Scientist: The target is Rof, a bacterial transcriptional antiterminator, with this sequence: MSHPSDPYTPINCEFHDVLEATATRRTEAVIRFLDDDGATQERETRIVTLSARDGVEYAELGTGERIRLDRLIAVGGSVLADFAPPA

The binder is a nanobody, numbered sequentially along its chain, starting as: EVQLVESGGGLVQPGGSLTLSCAASGSSLHIITMAWYRQAPGKKRELVAGINFLDMTRYMDSVKGRFTISRDNAKNSVYLQMNSLRAEDTAVYYCAAEMIDRRGSLYDYWGQGTLVTVSS

In silico complex, binder last:
């Protein structure tokens, strides 16, 4: 049901900083996210890098998966919903 | 304490319609997904439809085009519009919610179930 063309909403800047720090440290973390079907998934892996294309940002995981940042639920103990939504 | 309160179940003739409702109350947790599952006697519980915090929806194949899931964030509620009901839709329907706390812990909550019987 999920489509790659779904509108992208930029995430809270403080959560984005958490992702950048996680990628920089190259530490394994528990990463929870919504997959393309809208189901909750979990991986224990590293964030290899953050990337962007056409205004959409992604986390590239050590599993080879590319996850839109707005589909992330939690990285480590940091939960996106606890951060203020962007304007 | 989190509670999921279901309503809307009942007896309906084949081809009929029902709307199921589920309201979540008593929670400071963040809702990730709300969903409807069903279980017929002797069968495994199966996902019927789900909707998440991004309004992405999913449906089991046999209900696509007949059932519609929706939510009302102001009321912390989820609805299942069931049209063109068939005998095989007879089951106990359960509301479920997947929630996350501030520490990133996931919690699953279930309603008590509401019986839908499709029979002439």

Where does it sit?

Colleague: Across Rof's strands and the neighbouring loops and helices. All structures and outcomes here are computed, and none is measured. Binder I32 in CDR1 and N52, F53 and L54 in CDR2 cover target L34 and I73, while CDR3 reaches target R32, T40, V79 and D82.

Scientist: What does the binder mutant T57→W + D101→K do?

Colleague: It scores below the start. Binder T57 has no steady contact, and D101 only grazes target V79. The mutant cannot be placed reliably, so contacts leave the loss unexplained.

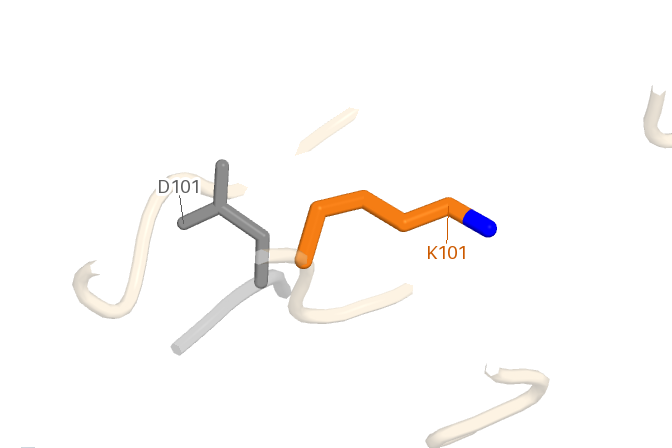
D101→K is overlaid on the earlier pose, old side chain gray and new orange, with no target residue (otherwise blue) near enough to draw. In every panel, a dashed line is a polar contact in that particular model; some don't hold up in repeat predictions, and the text doesn't count them.

Scientist: And R58→L + S105→D?

Colleague: Predicted binding is weaker. Binder R58 brushes target D37 and A39, and S105 brushes target R32. Adding net negative charge may suit this acidic target poorly, but the mutant's pose is uncertain.

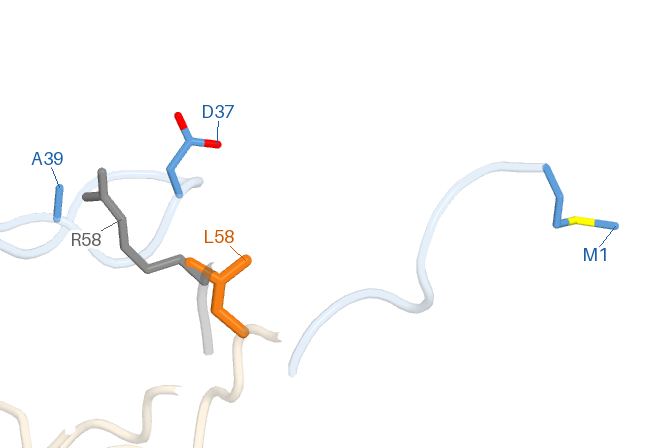
R58→L is shown with target M1, D37 and A39.

Scientist: What about R102→H + S105→P?

Colleague: The pair is predicted to be harmful. Binder R102 lies against target D82, and S105 is near target R32. Histidine may give up a charge attraction, or proline may distort CDR3; no dependable pose settles it.

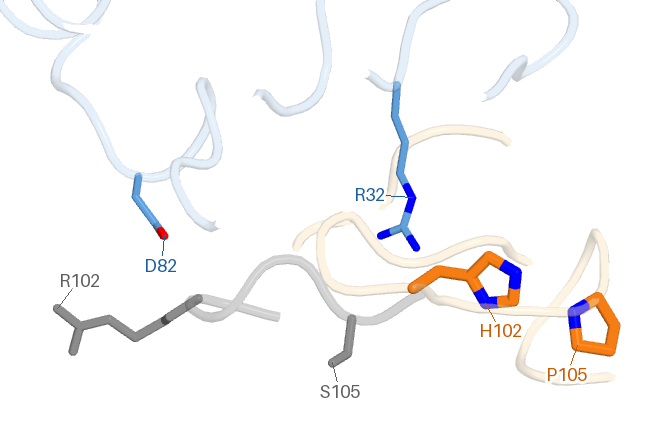
R102→H + S105→P is overlaid on the earlier pose beside target R32 and D82.

Scientist: How does F53→R fare?

Colleague: It is predicted to be harmless, with no real gain, so the start stays. Phenylalanine's packing against target L34 and I73 gives way to hydrogen bonds with the backbone of target D70 and L72, while binder R102 loses target D82. These changes seem to cancel.

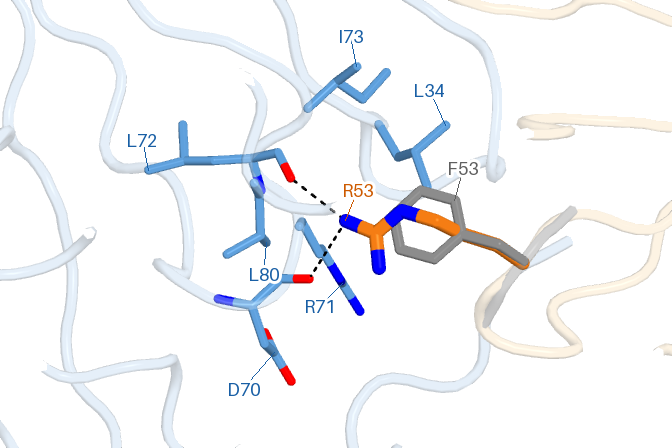
F53→R is shown among target L34, D70, L72 and I73.

Scientist: And G104→L?

Colleague: That scores below the start. The backbone of binder G104 hydrogen-bonds to target R32, and with leucine no reliable pose emerges. This close approach probably needs glycine's small size or flexibility.

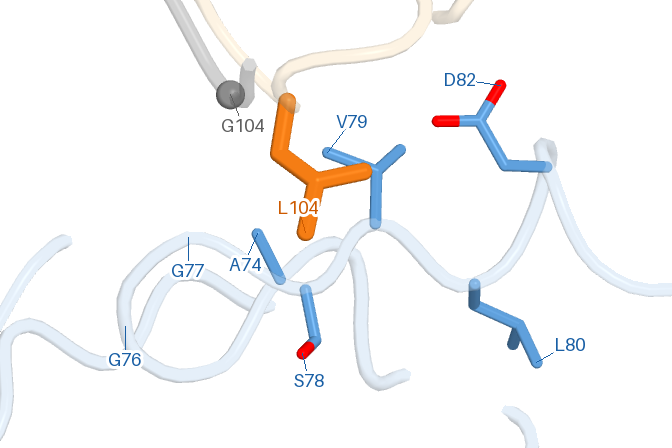
G104→L is overlaid on the earlier pose near target A74, G76, G77 and V79.

Scientist: What happens with N52→S?

Colleague: Predicted binding is stronger, making this the best design so far. Serine still meets target L34 but drops asparagine's hydrogen bond to the target G38 backbone. Binder M56 and R58 gain packing against target D36 and A39, respectively, while F53 loses target I73 and R102 loses target D82. The smaller residue may let CDR2 settle differently.

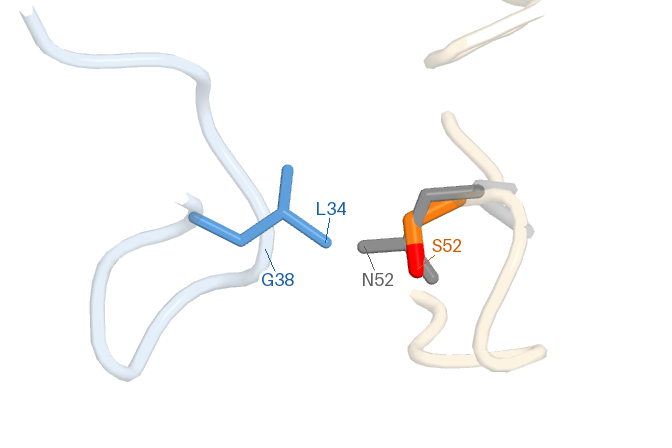
N52→S is shown with target L34 and G38.

Scientist: Building on that, R103→Q + G104→E?

Colleague: It is predicted to be harmful. Binder R103 skims target G77 and V79, and G104 bonds to target R32. The mutant has no trustworthy pose; losing glycine may matter, as may the more negative charge.

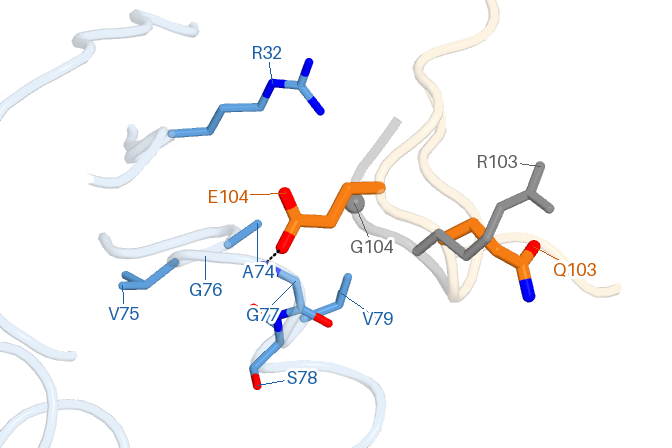
R103→Q + G104→E is shown near target R32, G77 and V79.

Scientist: What about T33→I?

Colleague: It scores below the best design so far. Threonine lightly touches target L34, G38 and T40, whereas isoleucine presses against L34, A39 and T40. The added packing does not explain the loss, though the larger side chain may crowd this spot.

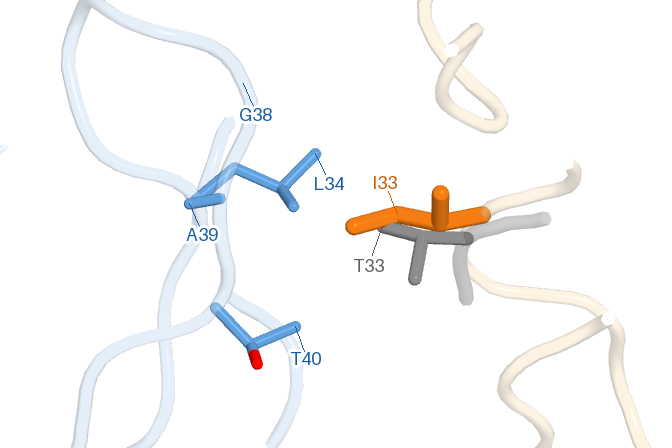
T33→I is shown with target L34, G38, A39 and T40.

Scientist: And I32→V?

Colleague: This substitution is predicted to be helpful and is kept. Both side chains rest on target I73, so contacts offer no explanation. Valine may supply the same hydrophobic contact with an easier fit.

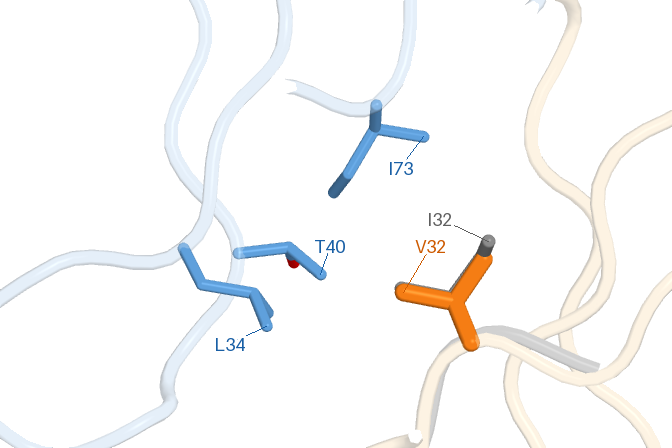
I32→V is shown with target L34, T40 and I73.

Scientist: How about F53→R + I100→V?

Colleague: The mutant scores above the best design so far, and both substitutions carry forward. Arginine trades packing on target L34 for hydrogen bonds to the backbone of target D70 and L72. Binder V100 keeps target V79 and adds I73, while binder V32 gains target L34. Since F53→R alone makes little difference, valine may be responsible, but that comparison uses a different background.

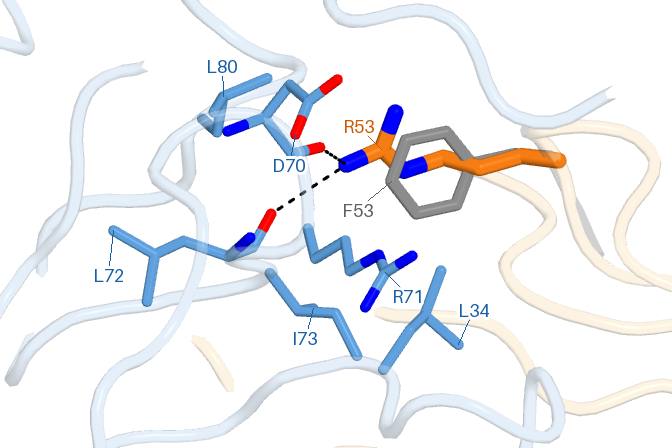
F53→R is shown beside target L34, D70, R71 and L72.

Scientist: What does H30→Y do?

Colleague: Predicted binding is weaker. Histidine sits against target A81 and hydrogen-bonds to target D82. Tyrosine keeps both interactions and adds packing on D82, so the contacts do not account for the decline.

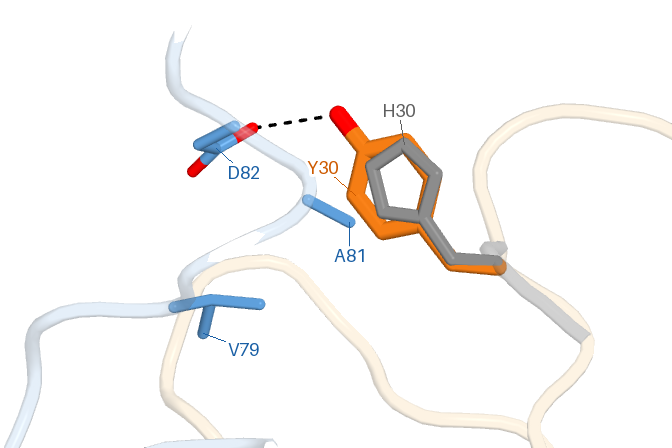
H30→Y is shown with target V79, A81 and D82.

Scientist: And G104→I + L106→W?

Colleague: That scores far below the best design so far. Binder G104 bonds to target R32, and L106 lies against target R32 and T40. Enlarging both plausibly obstructs CDR3, although the mutant's placement is unresolved.

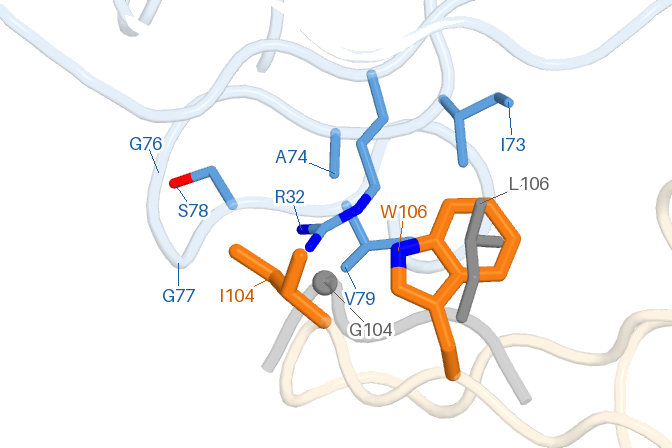
G104→I + L106→W is overlaid on the earlier pose near target R32, I73 and V79.

Scientist: What about R53→T + D108→T?

Colleague: The pair is predicted to be helpful and joins the best design so far. Binder T53 loses arginine's bonds to target D70 and L72 and merely grazes target L34. Binder position 108 has no steady contact before or after. The contacts do not explain the gain, and neither substitution can take sole credit.

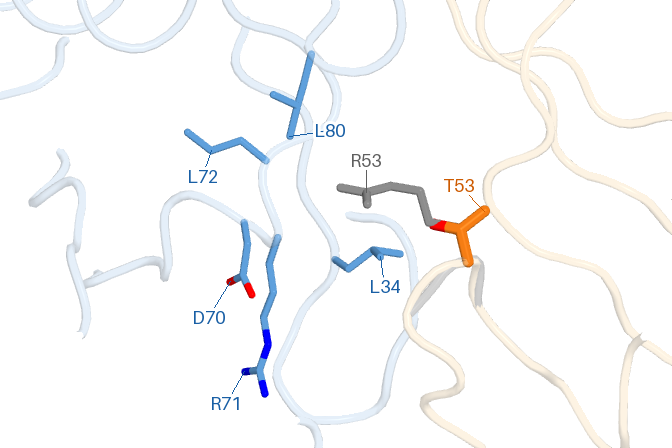
R53→T is shown with target L34, D70 and L72.

Scientist: How does R103→H compare?

Colleague: It scores about level and is not kept. Either residue only skims target G76, G77 and V79, which suggests this side chain contributes little.

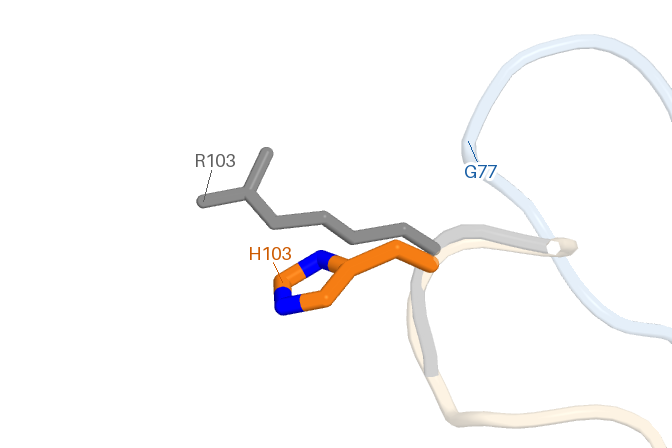
R103→H is shown beside target G77.

Scientist: And T33→N + R58→K?

Colleague: Predicted binding is much weaker. Asparagine retains threonine's light contact with target L34, G38 and T40. Lysine loses arginine's packing on target A39 and only brushes target D37. That loss could matter, as could a more polar group beside target L34.

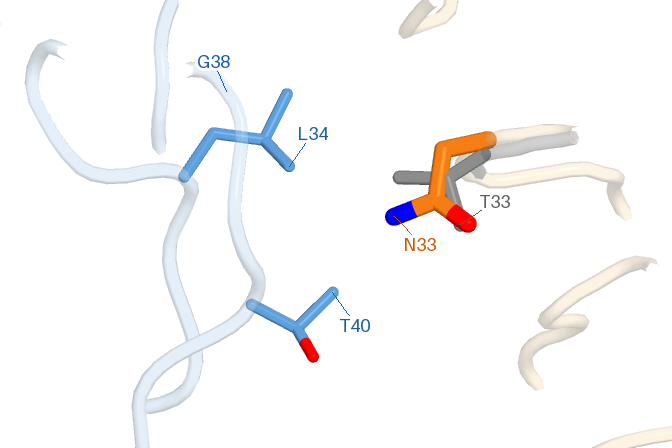
T33→N is shown with target L34, G38 and T40.

Scientist: What does M56→Y + G104→W do?

Colleague: It is predicted to be very harmful. Binder M56 fits against target D36 and G38, and G104 bonds to target R32. The mutant lacks a credible pose; aromatic bulk may be hard to accommodate at either position.

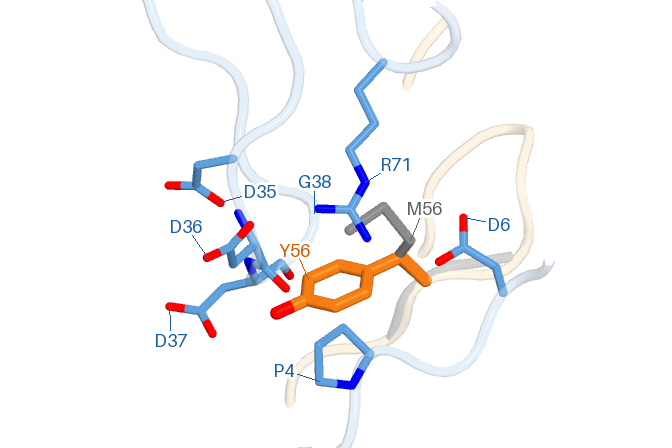
M56→Y is overlaid on the earlier pose near target D36, D37 and G38.

Scientist: Which design is best overall?

Colleague: The one carrying I32→V + N52→S + F53→T + I100→V + D108→T. It scores far above the start, with a confidently predicted interface. Its sequence is: EVQLVESGGGLVQPGGSLTLSCAASGSSLHIVTMAWYRQAPGKKRELVAGISTLDMTRYMDSVKGRFTISRDNAKNSVYLQMNSLRAEDTAVYYCAAEMVDRRGSLYTYWGQGTLVTVSS

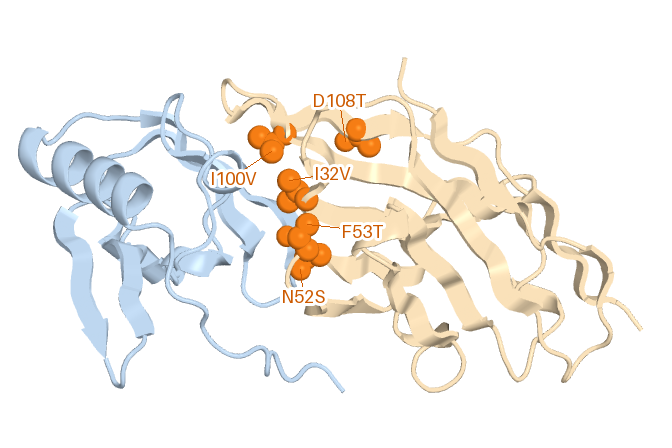
The final complex shows the target in pale blue and the binder in pale orange, with side chains that differ from the start as orange spheres.

Scientist: So what does this target want from a binder?

Colleague: The predictions favor modest hydrophobic side chains over target L34, I73 and V79, supplied by binder V32, L54 and V100, with a small serine at binder 52. Around that patch, binder M56 and R58 rest on target D36, G38 and A39. Polar partners complete the rim: binder H30 hydrogen-bonds to target D82, and E98 to target T40. Target R32 is held by the backbone of binder G104 and the side chain of L106. Binder position 53 accepts varied chemistry, and 103 tolerates histidine.

They disfavor replacing binder G104: every such mutant scores lower, though only leucine is tried alone. They also disfavor isoleucine at binder 33 and tyrosine at 30, where extra bulk adds contact yet weakens predicted binding.